# Editing a nanobody against a Helicobacter arsenate reductase family protein

The target is an arsenate reductase family protein from an unclassified Helicobacter, possibly just one domain of it.

Target sequence: MQETLSIYGIKNCNTMKKAFDFLESKGVPFVFIDYKKIPPSKEFLKEVLKDVSIDILLNKKGTTYKTLDSKPSTQEEILEFLCQKPSAIKRPLVKYQGRFYIESLENILQGP

The site spans a helix (K17, F20, D21, E24), a strand (V31, F32, D34) and loop residues including T4, K11, P29, F30 and K37. The binder is a nanobody, numbered sequentially along its chain rather than by an antibody scheme.

Starting binder: EVQLVESGGGLVQAGGSLRLSCVASGITSDDYQMAWYRQPPGNERDWVATIFDDFERFADSVKGRFTVSRDNAKNTLYLQMNSLEPEDTATYYCWDALKDIWGQGTLVTVSS

Backbone model:
């Protein structure tokens, strides 16, 4: 394994706990990137958008998005919102072998 | 250049205890994500424990028997292993997830 899997999110989240459990059960080493310690920049999110569509990246089902008085509509508005409220980024975001994914870890580990 | 050096392995009878140390040389860091893995003879490497910030996780097979801690002043990660069983026999490796480096390993043999 030439490149270590990076997993992004918020550590006190059931979705993240399930992801950690899965990786650990498979013996897969990973780096956890905590958005509260390392906030995402617009530049980071633009790199993610090369692999993950903006419609997938924004978690419209979470309370952070649902409680907004005025919802962001343009890509720039969405990216600014996600930088300010990273809990609205769909979890888990995975970087593996040079690409970003928001999909099941089982599929990601099977490879392209 | 950063290196990880494990120590504290040896021969111990079942029910006994050992404390492993993992000393990071070269660079001191306030931010860390580290783990212990083990490789039983003739088997694949298994995850044992992870520590970052105030977050600790353990494999089910070692919960309640092993604890993990870090001394930031000494840049040292510890694995305290209690109530050792023959199935704990393995080479134990520490891993620095943020730097993606492994130690050379220290052998633990638990005799019945």
């Amino acid at each position: 394994m030439q490149e270590t899997l990076s997993i992004y999110g918020i550590k006190n989240c059931n979705t993240m706990k399930k992801a950690f459990d899965f990786l650990e059960s498979k013996g897969v080493p990973f780096v956890f990137i905590d958005y509260k310690k390392i906030p995402p920049s617009k530049e980071f999110l633009k790199e993610v958008l090369k692999d993950v569509s903006i419609d997938i990246l924004l978690n419209k089902k979470g309370t952070t998005y649902k409680t907004l008085d005025s919802k962001p509509s343009t890509q720039e508005e969405i990216l600014e919102f996600l930088c300010q409220k990273p809990s609205a980024i769909k979890r888990p975001l995975v970087k593996y072998q040079g690409r970003f994914y928001i999909e099941s870890l089982e599929n990601i580990l099977q490879g392209p | 250049e950063v290196q990880l050096v494990e120590s504290g392995g040896g021969l111990v009878q079942a029910g006994g205890s050992l404390r492993l140390s993992c000393v990071a040389s070269g660079i001191t860091s306030d931010d860390y994500q580290m783990a212990w893995y083990r490789q039983p003879p003739g088997n694949e490497r298994d995850w044992v424990a992870t520590i970052f910030d105030d977050f600790e996780r353990f494999a089910d097979s070692v919960k309640g028997r092993f604890t993990v801690s870090r001394d930031n002043a000494k840049n040292t990660l510890y694995l305290q292993m209690n109530s050792l069983e023959p199935e704990d026999t393995a080479t134990y490796y520490c891993w620095d997830a943020l730097k993606d480096i492994w130690g050379q390993g220290t052998l633990v043999t638990v005799s019945s």

All structures and binding outcomes here are computed predictions, not measurements. Each design is compared with the parent sequence, meaning the best so far, and edits always name binder residues.

## 1. F55Y and A97N

The F55Y/A97N variant is predicted to bind worse, and is dropped. In the parent sequence, F55 in CDR2 rests against target F20, while A97 in CDR3 grazes target F30 and V31. Both edits add polar groups near hydrophobic surface, which may be costly, but the variant cannot be placed reliably enough to tell.

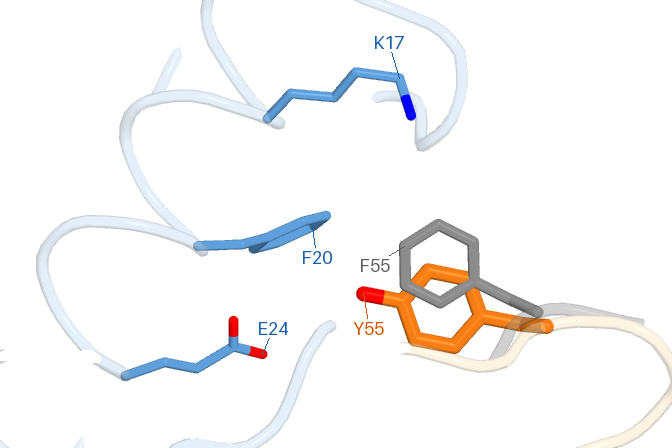
F55Y, overlaid on the parent pose near target K17, F20 and E24, with the old side chain gray, the new one orange and target residues blue. The close-ups each come from a single predicted structure, whose polar contacts are dashed; a bond that most other predictions lack is treated as absent in the text.

## 2. F52M and D100G

Together, F52M and D100G probably make a much better binder. F52 in CDR2 lies against target F32, whereas the flexible methionine reaches both F30 and F32. In CDR3, glycine gives up D100's hydrogen bond to target T4, and framework Y37 gains contact with target G27. A closer hydrophobic fit, the removal of a charge, or both could explain the gain. This design becomes the parent sequence.

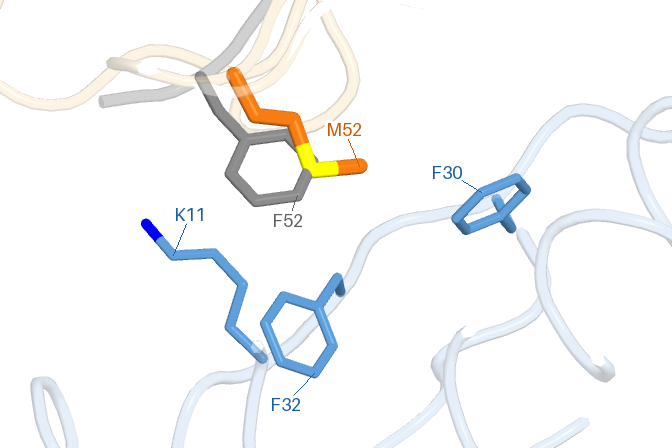
F52M beside target K11, F30 and F32.

## 3. T50Y and A97L

If T50Y and A97L are introduced, binding is expected to weaken sharply. T50 in CDR2 only brushes target E24, and A97 now sits against target V31. Both replacements are bulkier, so crowding is plausible, though no dependable pose emerges to show it.

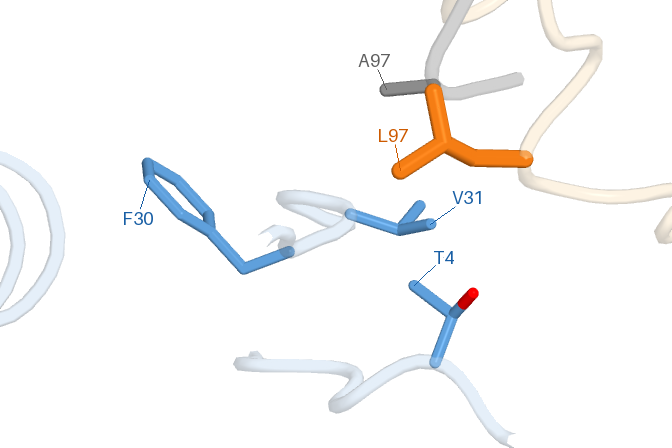
A97L near target T4, F30 and V31.

## 4. D31I and Q33V

With D31I and Q33V, the modelled binder holds the target far less firmly. In CDR1, D31 forms a salt bridge with target K37, while Q33 leans on target F32 and hydrogen-bonds to its backbone. Isoleucine and valine can make neither polar interaction, and the variant's placement is too uncertain to reveal anything gained in return.

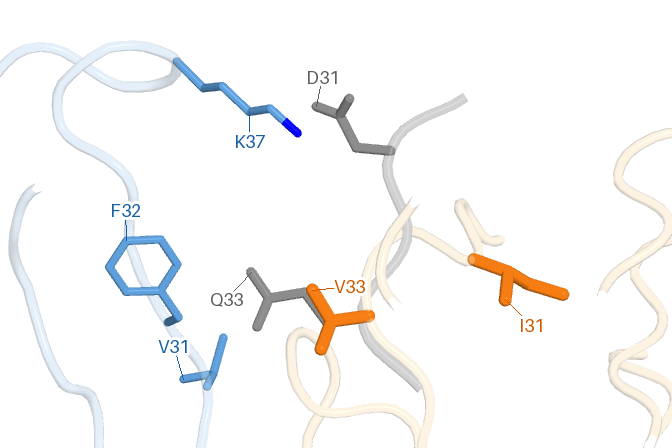
Q33V and D31I, overlaid on the parent pose near target V31, F32 and K37.

## 5. D31E and T50S

After D31E and T50S, the binder is predicted to bind more loosely. The longer glutamate keeps the salt bridge to target K37 and also packs against that lysine. Serine, like threonine, only skims target E24. These contacts do not explain the decline.

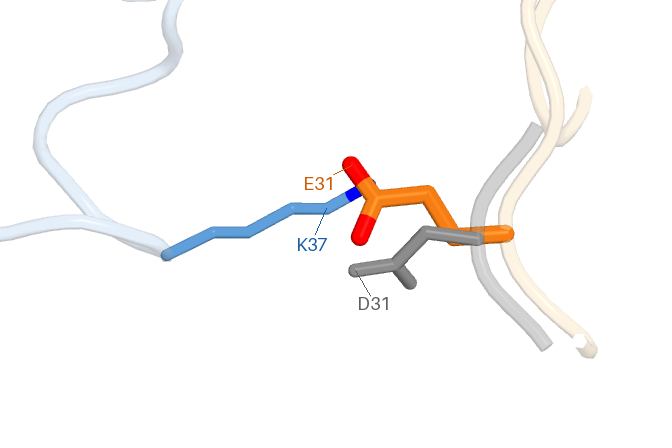
D31E beside target K37.

## 6. F55Y and F58Y

On this prediction, F55Y and F58Y make binding weaker. Y55 keeps the ring contact with target F20 and adds one with K11, while position 58 in CDR2 has no lasting contact with either side chain. Neither added hydroxyl finds a hydrogen-bond partner on the target, but the cause of the loss is unclear.

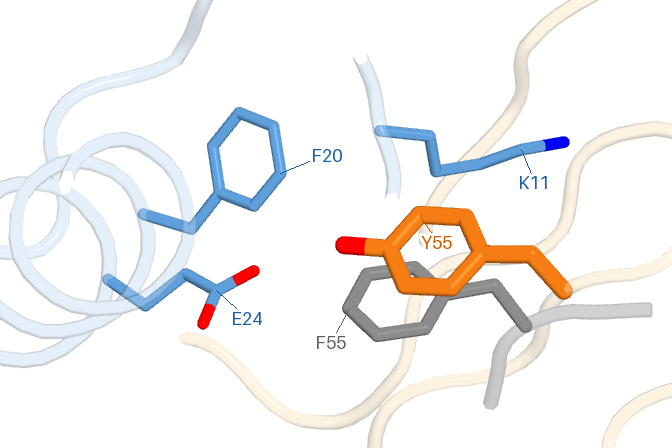
F55Y near target K11, F20 and E24.

## 7. W95S and L98V

The W95S/L98V variant is predicted to bind far worse. In CDR3, W95 covers target T4 and P29, and L98 lightly touches target V31. Tryptophan offers a broad face for a proline ring to stack on, which serine cannot supply. That loss is a plausible cause, although L98 also shrinks and the new pose is unresolved.

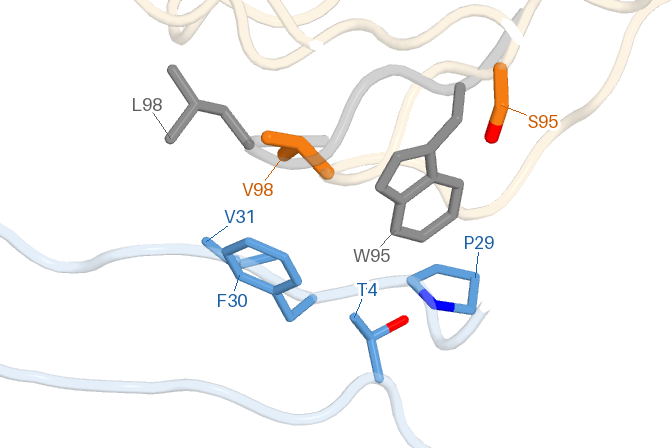
W95S and L98V near target T4, P29, F30 and V31.

## 8. R57K and G100N

Combining R57K and G100N probably gives a much worse binder. Lysine in CDR2 preserves arginine's salt bridges to target D21 and E24, and N100 restores a hydrogen bond to target T4. Elsewhere, however, binder D31 loses target K37, M52 loses F30, and F55 loses F20. An edit can look harmless locally while the wider interface loosens.

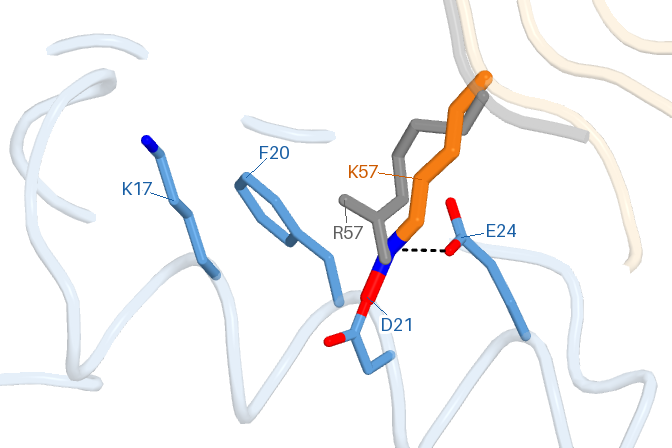
R57K near target K17, F20, D21 and E24.

## 9. Q33A and F58Y

If Q33A and F58Y are introduced, predicted binding falls steeply, and no convincing pose remains. Alanine cannot make Q33's hydrogen bond to the target F32 backbone and offers little surface for packing. F58 has no stable target contact to lose, so suspicion falls on position 33, though the edits are not separated.

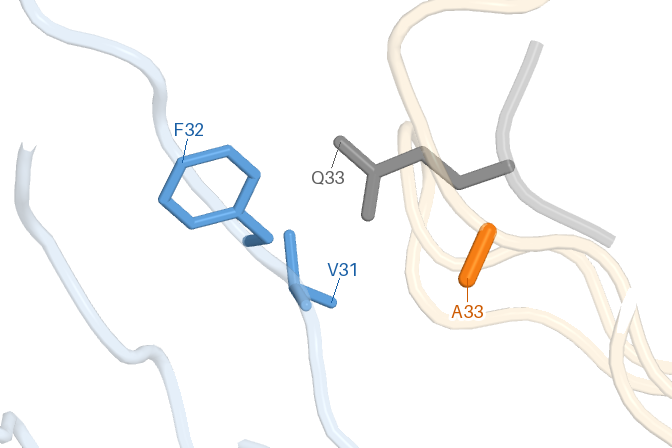
Q33A near target V31 and F32.

## 10. D31G and F55G

With D31G and F55G, the computed hold on the target is much weaker. The glycines give up the salt bridge to target K37 and the ring contact with F20. Binder Q33 also stops packing on target F32, and M52 on F30. New hydrogen bonds from binder Y32 and Q33 to the target backbone, plus R57 settling against target F20, apparently fail to compensate.

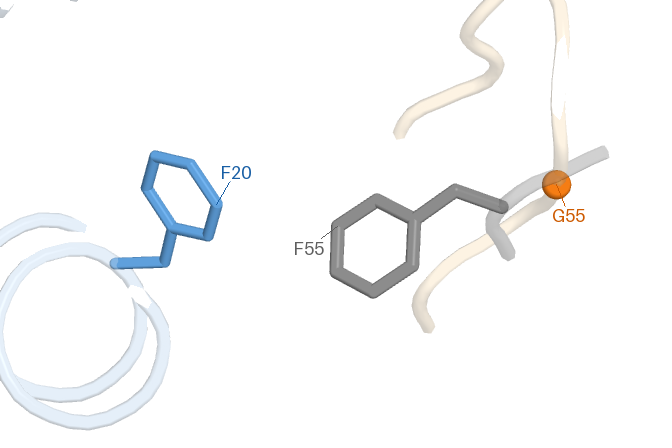
F55G beside target F20.

## 11. W95L and A97W

After W95L and A97W, the binder is expected to bind far more loosely. Leucine offers less surface to target T4 and P29, while tryptophan puts a large ring where alanine meets target V31. Lost packing and crowding could both contribute, but there is no trustworthy pose to check.

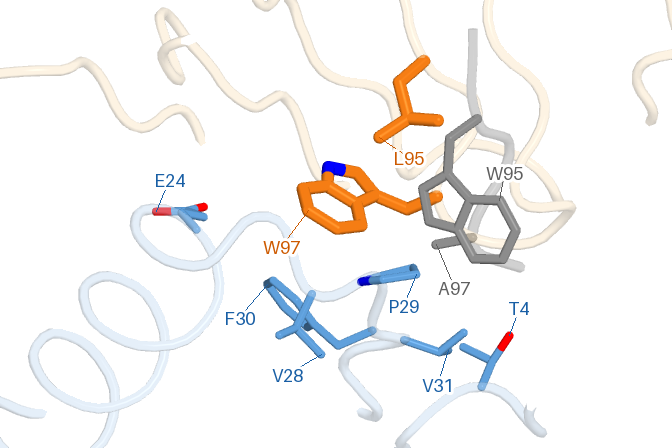
A97W and W95L near target T4, P29, F30 and V31.

## 12. T50N and W95L

On this prediction, T50N and W95L weaken binding. N50 turns a glancing contact with target E24 into a hydrogen bond, while L95 keeps target P29 but loses T4. Binder L98 takes over from A97 against target V31, and R57 gains target F20. W95L retains a pose here, hinting that A97W contributes to the trouble in design 11.

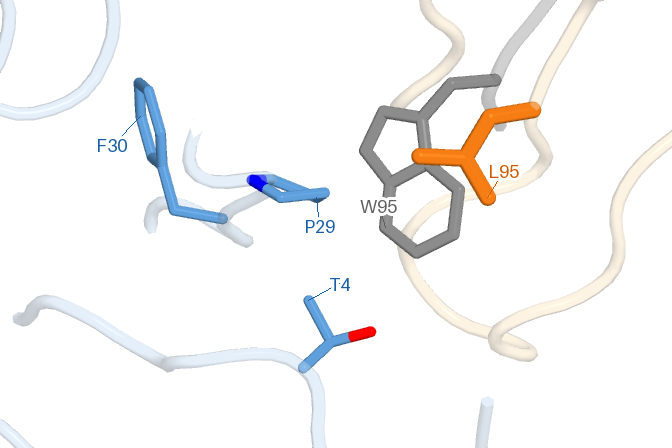
W95L near target T4, P29 and F30.

## 13. Q33L and F55Y

The Q33L/F55Y variant is predicted to bind far better, and becomes the parent sequence. The pose shifts. Leucine gives up glutamine's backbone hydrogen bond but nestles against target F20, F30 and F32, an aromatic cluster well suited to a hydrophobic side chain. Position 55 leaves target F20, and its new hydroxyl can now hydrogen-bond to target D21 and E24.

Binder T50 gains a hydrogen bond to target E24, and D31 pairs with target K11, though it also approaches the like-charged D34. M52 moves from target F30 and F32 to K11 and F20, and binder Y37 loses target G27. Because F55Y also appears in designs 1 and 6, both predicted to be weaker, its value may depend on the pose adopted alongside L33.

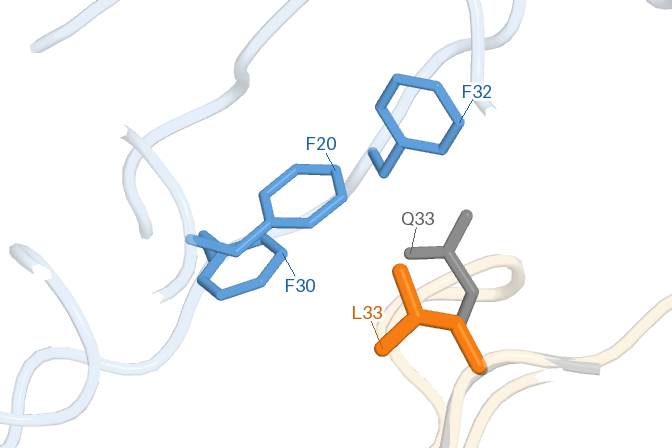
Q33L near target F20, F30 and F32, with the old binder overlaid on the new pose.

## 14. M52Q and Y55M

The pairing of M52Q and Y55M probably makes a much worse binder. Glutamine puts a polar amide where M52 lies against target K11 and F20, and methionine lacks the hydroxyl that bonds to target D21 and E24. Either mismatch could matter, but the variant has no well-defined pose.

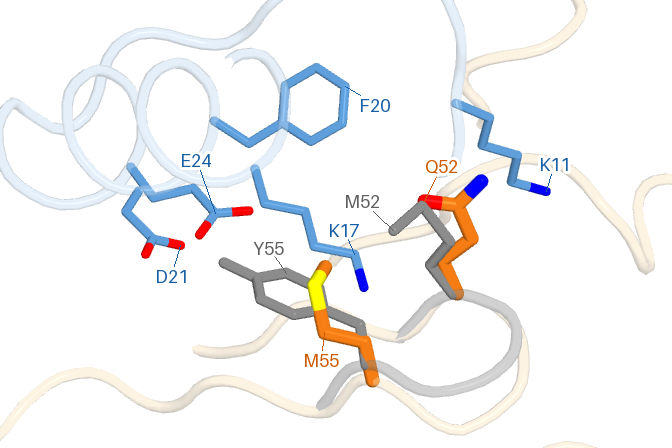
Y55M and M52Q, overlaid on the parent pose near target K11, F20, D21 and E24.

## 15. F58Y and A97N

If F58Y and A97N are introduced, binding is expected to weaken greatly. F58 still has no persistent contact, whereas A97 now forms a backbone-to-backbone hydrogen bond with target F32. Asparagine has the same backbone groups, but its larger side chain may prevent so close an approach. With the pose uncertain, this remains an inference.

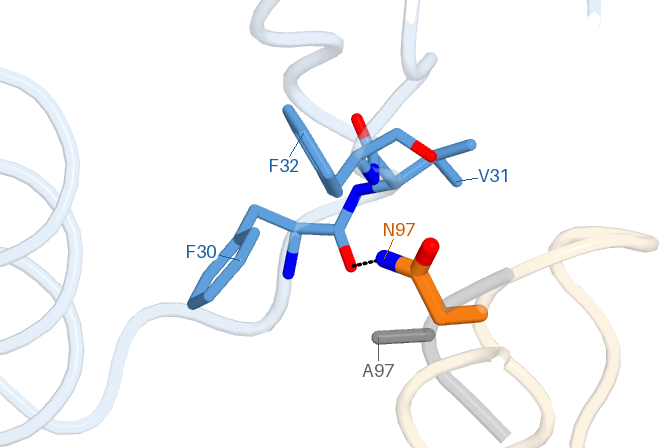
A97N near target F30, V31 and F32.

## 16. L33A and A97N

With L33A and A97N, the predicted hold is far less firm. Alanine is too short to fill leucine's place among target F20, F30 and F32, and asparagine again adds bulk beside the backbone bond to F32. As with every replacement of A97 tried, no reliable pose is found.

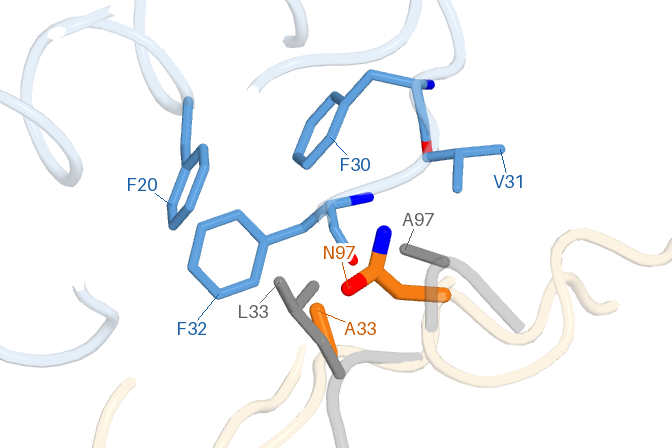
A97N and L33A, overlaid on the parent pose near target F20, F30, V31 and F32.

## 17. R57Y and G100I

After R57Y and G100I, predicted binding is much looser, with no clear placement on the target. Tyrosine cannot replace R57's salt bridges to target D21 and E24. Isoleucine adds a branched side chain where G100 just grazes target V31, and may restrict the loop. The parent sequence stays unchanged.

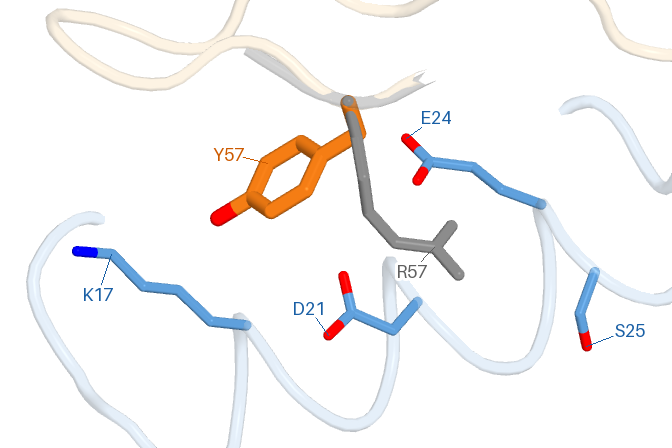
R57Y, overlaid on the parent pose near target K17, D21, E24 and S25.

## The best design and what the target wants

Design 13 is the best overall, carrying Q33L, F52M, F55Y and D100G. It is predicted to bind far better than the starting binder, with a confidently modelled interface.

Final binder: EVQLVESGGGLVQAGGSLRLSCVASGITSDDYLMAWYRQPPGNERDWVATIMDDYERFADSVKGRFTVSRDNAKNTLYLQMNSLEPEDTATYYCWDALKGIWGQGTLVTVSS

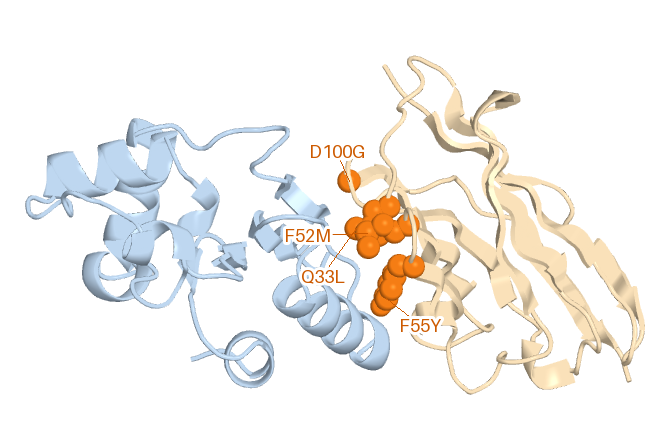
The final complex, with the target pale blue, the binder pale orange and side chains that differ from the start as orange spheres.

The predictions favor a hydrophobic core: leucine at binder position 33 against target F20, F30 and F32, with methionine at 52 and leucine at 98 alongside. They favor tryptophan at 95, covering target T4 and P29 through V31, while framework Y37 and W102 also meet P29. Position 97 appears best kept as alanine, whose backbone bonds to target F32, and position 100 as glycine.

Around that core, the favored design complements the target's charges. Binder R57 and Y55 engage target D21 and E24, with T50 also bonding to E24. Binder D31 and D53 pair with target K11, and D54 with K17.

The predictions argue against enlarging 97 or 100, shrinking 95, cutting 33 down to alanine or valine, and replacing R57. They also caution against trading packing for an extra hydrogen bond. Since every design combines edits, these are inferred preferences rather than isolated effects.